The target was a bacterial KaiB domain-containing protein.

Target sequence: MSKKPRDKTATYDRALAKADAQVYVLRLCISGMTPRSRAALVNLKKICETYLKGQYQLEVIDLYQQPGLAAKHQILATPTLLKTVPPPLRRLIGDLSDTTGSLRRLGVSVETKAT

Starting binder sequence: SNKELFLKIEKYQGGEAYSALKNAKSEDMLRKIAKMMAKAVKAEEEEAEKFIEELAKAKREGKLEELLKEWLKNN

In silico complex, binder last:
């Protein structure tokens, strides 16, 4: 089992690169913690822990503190989710209550459902 | 060069690569993010590894933001 440490290490790193290469950088943009923004965060956390466990970076960005981000990405409504990684950038407006639609728009492979 | 790859990624990412890399919570997450970004612009595997290793080193040394700002200069 451990008699081929170099081969196992190199193979393991390559396998990790394929399985863990999928990482999501997500920024949930809000304008204060309204009921709708809170719902979006709850739904987003569920998506992340169900489908992206160990493979995501999530930030909640209050546009009152970072107004330039709204202009830069043409965020006209909150809550809005930005997926910056994997490229290209995507914007999902609303509370993310449609899980399947959200996954599709994020480009999330459901192959990880085989946990 | 790693600077050239970073600038290619920034152009592709609409300027979002700096904050995503700077805000990575761990070296492991930084490596995953940098790898995905390099793959998105079709960097060669060796080119991507050099890029990732320089970022990881800078993060371990607490100099990641300085490195990224240096790469953004002379744009």
């Amino acid at each position: 089992m451990s008699k081929k440490p170099r081969d196992k290490t190199a193979t393991y790193d390559r396998a990790l690169a394929k399985a863990d290469a999928q990482v999501y950088v997500l920024r949930l943009c809000i304008s204060g913690m309204t009921p709708r923004s809170r719902a979006a965060l709850v739904n987003l956390k569920k998506i992340c822990e169900t489908y992206l466990k160990g493979q995501y970076q999530l930030e909640v960005i209050d546009l009152y503190q970072q107004p330039g981000l709204a202009a830069k990405h043409q965020i006209l409504a909150t809550p809005t989710l930005l997926k910056t990684v994997p490229p290209p950038l995507r914007r999902l407006i609303g509370d993310l209550s449609d899980t399947t639609g959200s996954l599709r728009r994020l480009g999330v492979s459901v192959e990880t459902k085989a946990t | 060069s790693n600077k050239e790859l970073f600038l290619k990624i920034e152009k592709y990412q609409g300027g979002e690569a700096y904050s995503a890399l700077k805000n990575a919570k761990s070296e492991d997450m930084l490596r995953k993010i940098a790898k995905m970004m390099a793959k998105a612009v079709k960097a060669e595997e060796e080119e991507a590894e050099k890029f990732i290793e320089e970022l990881a080193k800078a993060k371990r040394e607490g100099k990641l933001e300085e490195l990224l700002k240096e790469w953004l200069k002379n744009n």

All structures and outcomes described here were computational predictions, and none was tested experimentally.

## Variant 1: A24S

The starting design served as the reference. Its loop residue A24, which only grazed target Q57, was mutated to serine. With A24S, the binder was predicted to bind about as well as before. Serine remained similarly peripheral, and the hydrogen bond from binder S19 to target R27 disappeared without evident cost.

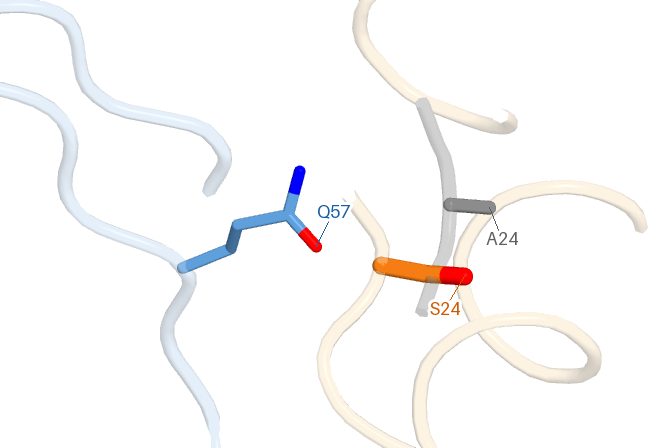
A24S beside target Q57, with the old side chain in gray, the new one in orange and target residues in blue. Here and below, any dashes link polar atoms that lie close in one sampled model; the text counts only contacts that most of the models share.

## Variant 2: G14D and E16T

Binder G14 lay at the margin of target K72 and H73, while E16 formed salt bridges with target R27 and K72, hydrogen-bonded to H73 and packed against H73 and T84. Through G14D and E16T, predicted affinity held steady. D14 gained a backbone hydrogen bond to K72, T16 retained only the T84 contact, and the binder's S19 bond was again lost. Either the salt bridges contributed little or the mutations offset one another.

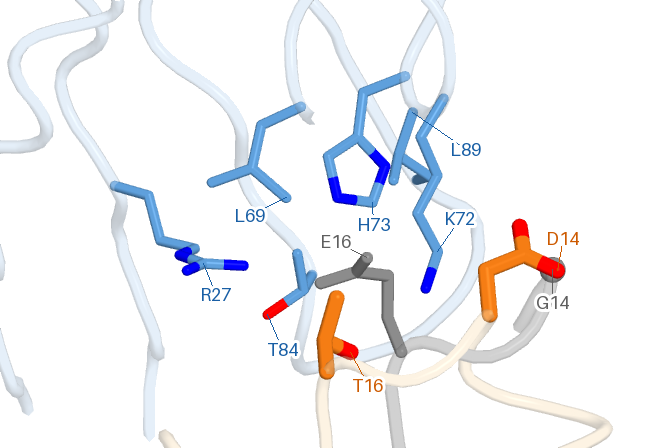
G14D and E16T among target R27, K72, H73 and T84.

## Variant 3: K32N

K32, in the binder's third helix, rested against target V23. Predicted binding after K32N was on par with that of the reference. Asparagine kept this contact, although the binder's S19 bond was absent, suggesting that a positive charge was unnecessary here.

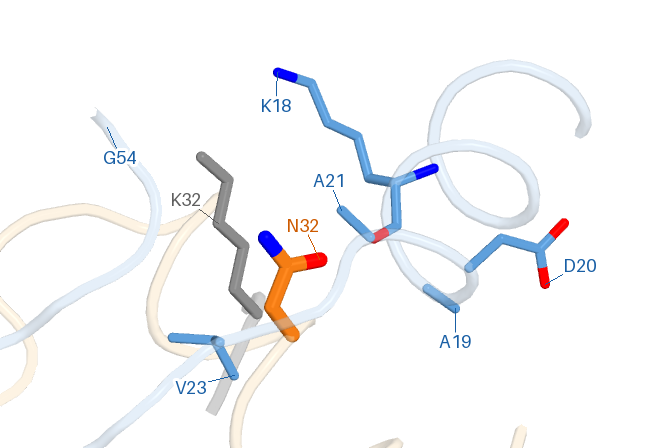
K32N near target D20, A21 and V23.

## Variant 4: M29N and K32Q

Binder M29 packed against target V23 and Y56, and K32 shared the V23 contact. With M29N and K32Q, the binder ended up with weaker predicted binding. The complex could not be modelled reliably. Since position 32 had tolerated a polar amide, losing the hydrophobic methionine was the likelier cause, although neither mutation was tested alone.

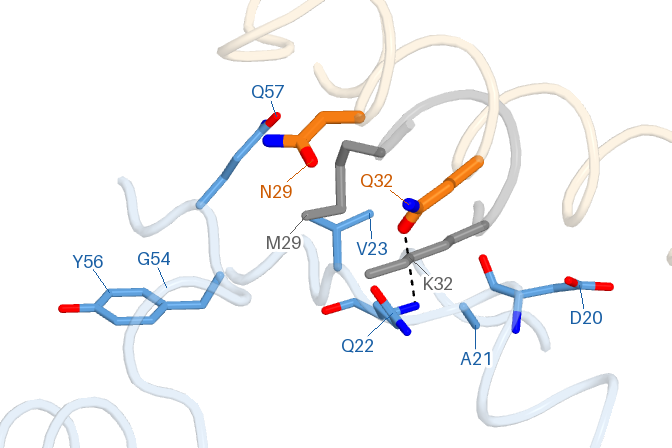
M29N and K32Q near target V23 and Y56.

## Variant 5: I33N

Binder I33, also in the third helix, lay against target V23 and V25. When I33N was introduced, predicted affinity fell. No dependable binding arrangement emerged, plausibly because the two valines offered no side-chain hydrogen bonds to compensate for burying an amide.

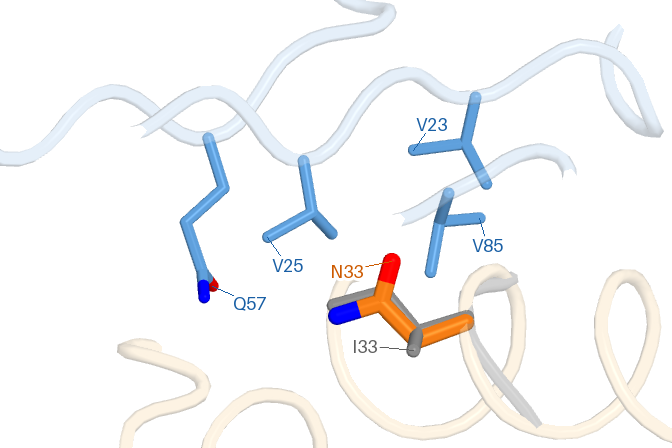
I33N, laid onto the earlier design's pose, beside target V23 and V25.

## Variant 6: N23H and K35Y

Binder N23 packed against and hydrogen-bonded to target E59, whereas K35 had no consistent partner. Modelled binding after N23H and K35Y matched that of the reference. H23 kept the packing without the bond, Y35 reached target A17 and A21, and binder M29 lost contact with target Y56. These gains and losses may have cancelled.

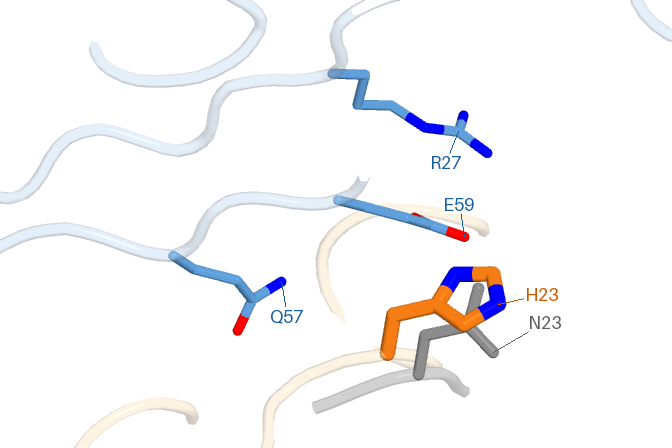
N23H near target R27, Q57 and E59.

## Variant 7: S19T

S19, in the binder's second helix, hydrogen-bonded to target R27. S19T left the binder with about the same predicted binding. Threonine packed against R27 instead, and binder M29 again lost target Y56. The serine's bond therefore appeared dispensable.

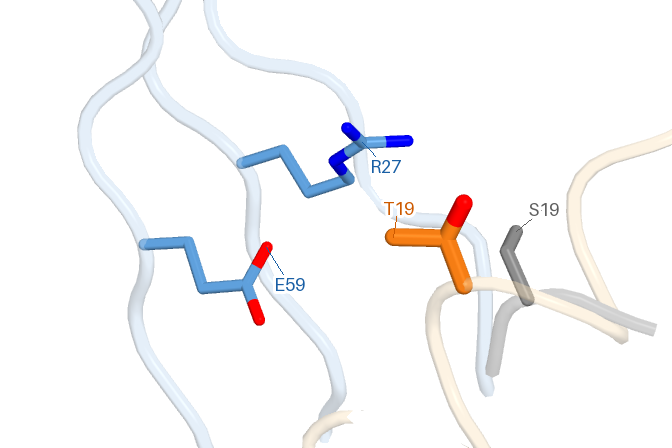
S19T beside target R27 and E59.

## Variant 8: A20P

Binder A20, in the same helix, made only glancing contact with target V25 and Q57. With A20P in place, computed affinity held steady. Proline packed against V25 and formed a backbone hydrogen bond to Q57, so the ring seemed to fit, but the closer contact brought no clear benefit.

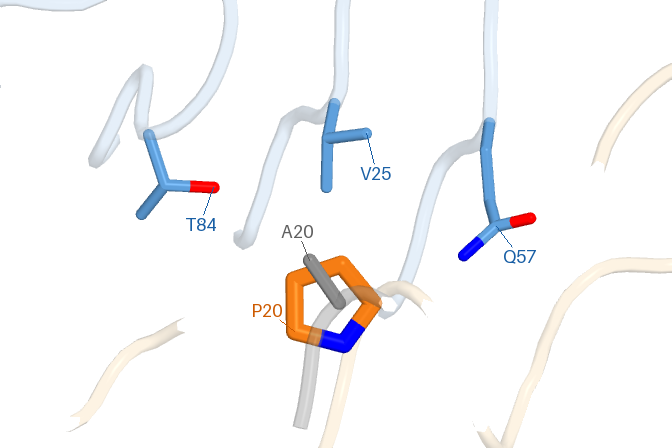
A20P among target V25, Q57 and T84.

## Variant 9: K25R

The binder's loop residue K25 brushed target Q57. Predicted binding after K25R was comparable to that of the reference. Arginine only skimmed target Q57 and L58, and binder M29 lost its contact with target Y56. Preserving the charge at a peripheral site probably changed little.

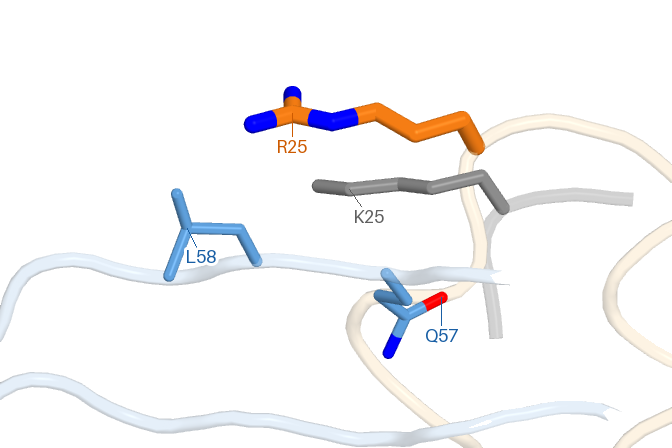
K25R near target Q57 and L58.

## Variant 10: A24E and K32E

Binder A24 bordered target Q57, and K32 lay against target V23. With A24E and K32E, the binder was expected to bind worse. Its placement on the target became uncertain. Both sites had accepted neutral polar residues, so the added negative charge may have been unfavorable, perhaps near target D20, although the individual effects were unresolved.

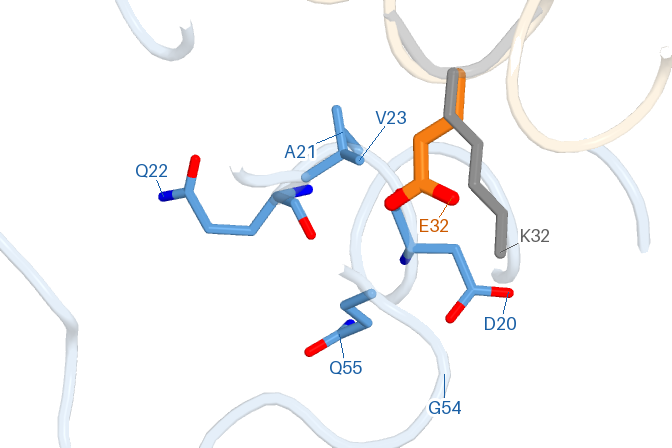
K32E, laid onto the earlier design's pose, near target D20 and V23.

## Variant 11: G14W and A24I

Binder loop residues G14 and A24 sat at the fringe of the interface, the former by target K72 and H73 and the latter by Q57. Through G14W and A24I, predicted affinity declined. No trustworthy complex was obtained. Bulky hydrophobic groups may have disturbed one loop or both, but the responsible mutation could not be identified.

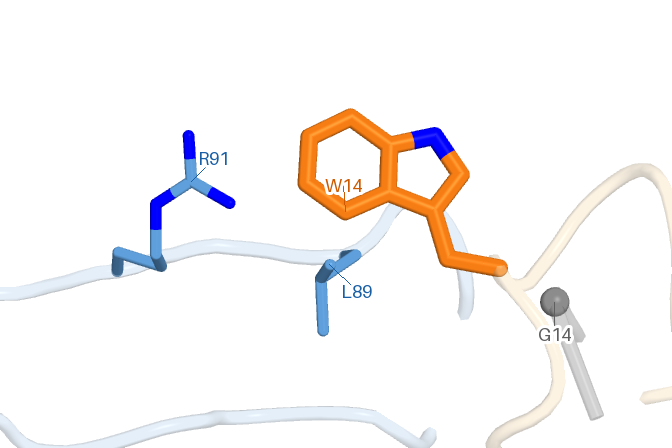
G14W near target L89 and R91.

## Variant 12: Q13Y

Q13, in the binder's first helix, hydrogen-bonded to the backbone of target T84. Predicted binding after Q13Y was level with that of the reference. Tyrosine traded the bond for packing against target V85 and P87, while binder I33 lost target V25 and binder M36 lost target P86. The ring apparently redistributed packing with no net gain.

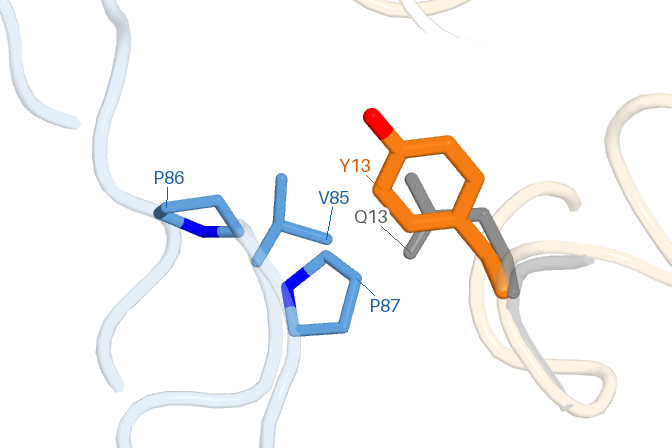
Q13Y beside target V85, P86 and P87, with the old binder laid onto the new pose.

## Variant 13: S19P

Binder S19, still hydrogen-bonded to target R27 in the reference, was mutated to proline. With S19P, the binder was predicted to bind far better, and this variant became the reference. Proline packed against R27, but so had threonine, without benefit, so that contact alone did not explain the gain. Proline may instead have stiffened or reshaped the early part of the second helix. Consistent with a small repositioning, binder A20 now engaged target V25 and Q57 more closely.

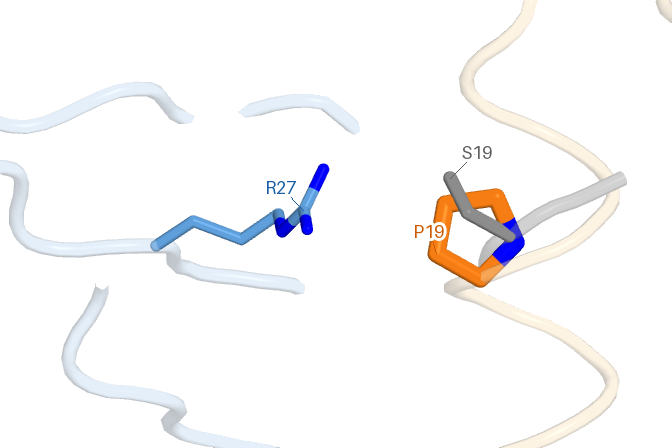
S19P beside target R27.

## Variant 14: A20L and N23T

In the new reference, binder A20 packed against target V25 and made a backbone hydrogen bond to Q57, while N23 hydrogen-bonded to target E59. When A20L and N23T were introduced, predicted affinity fell sharply. The binder could no longer be placed with confidence. Leucine may have crowded a site that had accommodated alanine and proline. Losing the E59 bond had been tolerated in variant 6, but that variant lacked P19, and threonine could also have contributed.

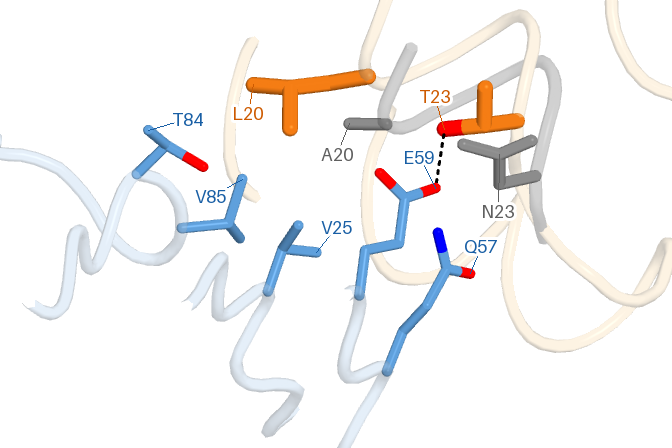
A20L and N23T near target V25, Q57 and E59.

## Variant 15: G14K

Binder G14 now formed a backbone hydrogen bond to target K72. Predicted binding after G14K was better than that of the reference, and the mutation was retained alongside S19P. Lysine lost the bond and only grazed target K72 and H73, so the contacts did not account for the improvement. Replacing glycine may have restrained the loop.

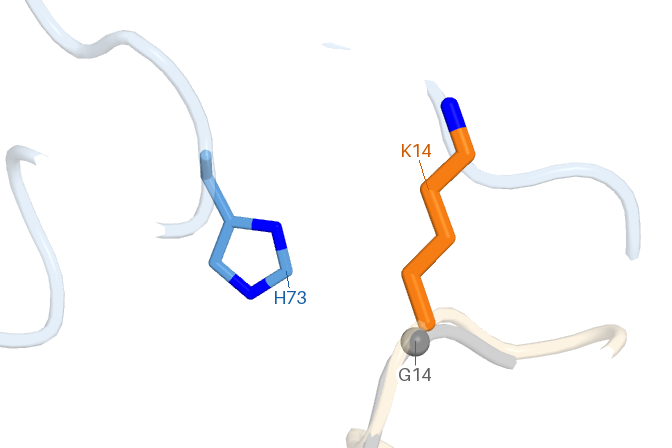
G14K near target H73.

## Variant 16: K59Y and W71F

Binder K59 and W71, in the fourth and fifth helices, had no persistent contact with the target. With K59Y and W71F, the binder ended up with stronger predicted binding, and both mutations were kept. Neither new residue engaged the target consistently. Any benefit was presumably indirect, perhaps through the binder's own fold, and could not be assigned to either mutation.

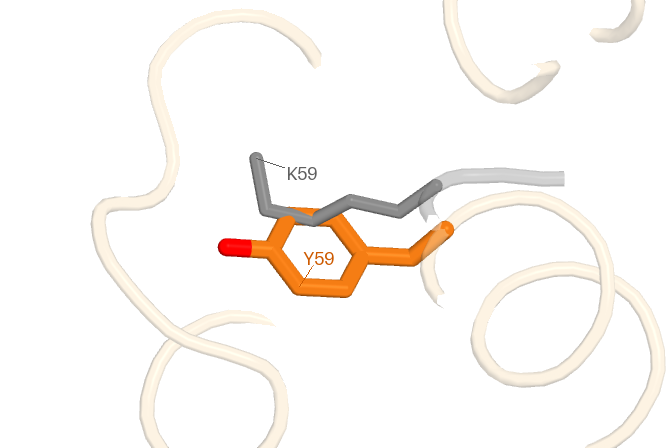
K59Y, with no target residue close enough to be drawn.

## The final design

The best design overall carried G14K, S19P, K59Y and W71F. Its interface was modelled with confidence, and it was predicted to bind far better than the starting design.

Final binder sequence: SNKELFLKIEKYQKGEAYPALKNAKSEDMLRKIAKMMAKAVKAEEEEAEKFIEELAKAYREGKLEELLKEFLKNN

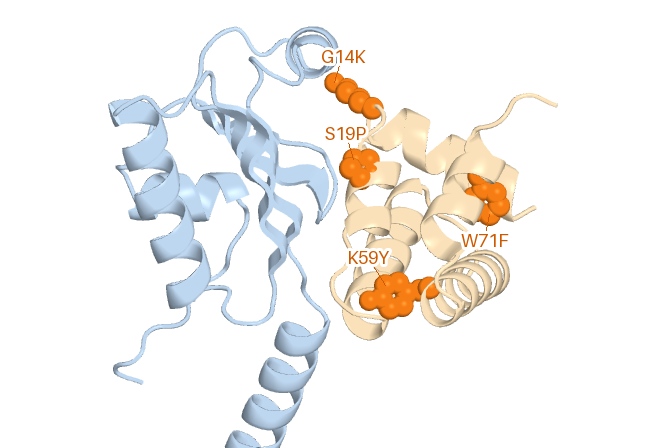
The final complex, with the target in pale blue, the binder in pale orange and the side chains that differ from the start as orange spheres.

The predictions favored a hydrophobic third helix, with binder M29, I33, M36, M37 and A40 covering target V23, V25, Y56 and V85 to P87. The need for a nonpolar side chain was clearest at binder position 33. From the first helix, Y12 lay against target P87 and P88, and Q13 hydrogen-bonded to the backbone of target T84, although tyrosine was also tolerated there.

In the second helix, the predictions favored proline at binder position 19, against target R27, and were compatible with a compact residue at position 20, against target V25. Binder E16 supplied polar contacts to target R27 and H73, and N23 to target E59, though neither was shown to be essential. Away from the main contacts, lysine at binder position 14 and the Y59 and F71 pair were preferred.

The predictions disfavored asparagine at binder position 33. With less certainty, because the mutations came in pairs, they also argued against polar residues at positions 29 and 32 together, glutamates at 24 and 32, bulky hydrophobic residues at 14 and 24, and leucine at 20 combined with threonine at 23.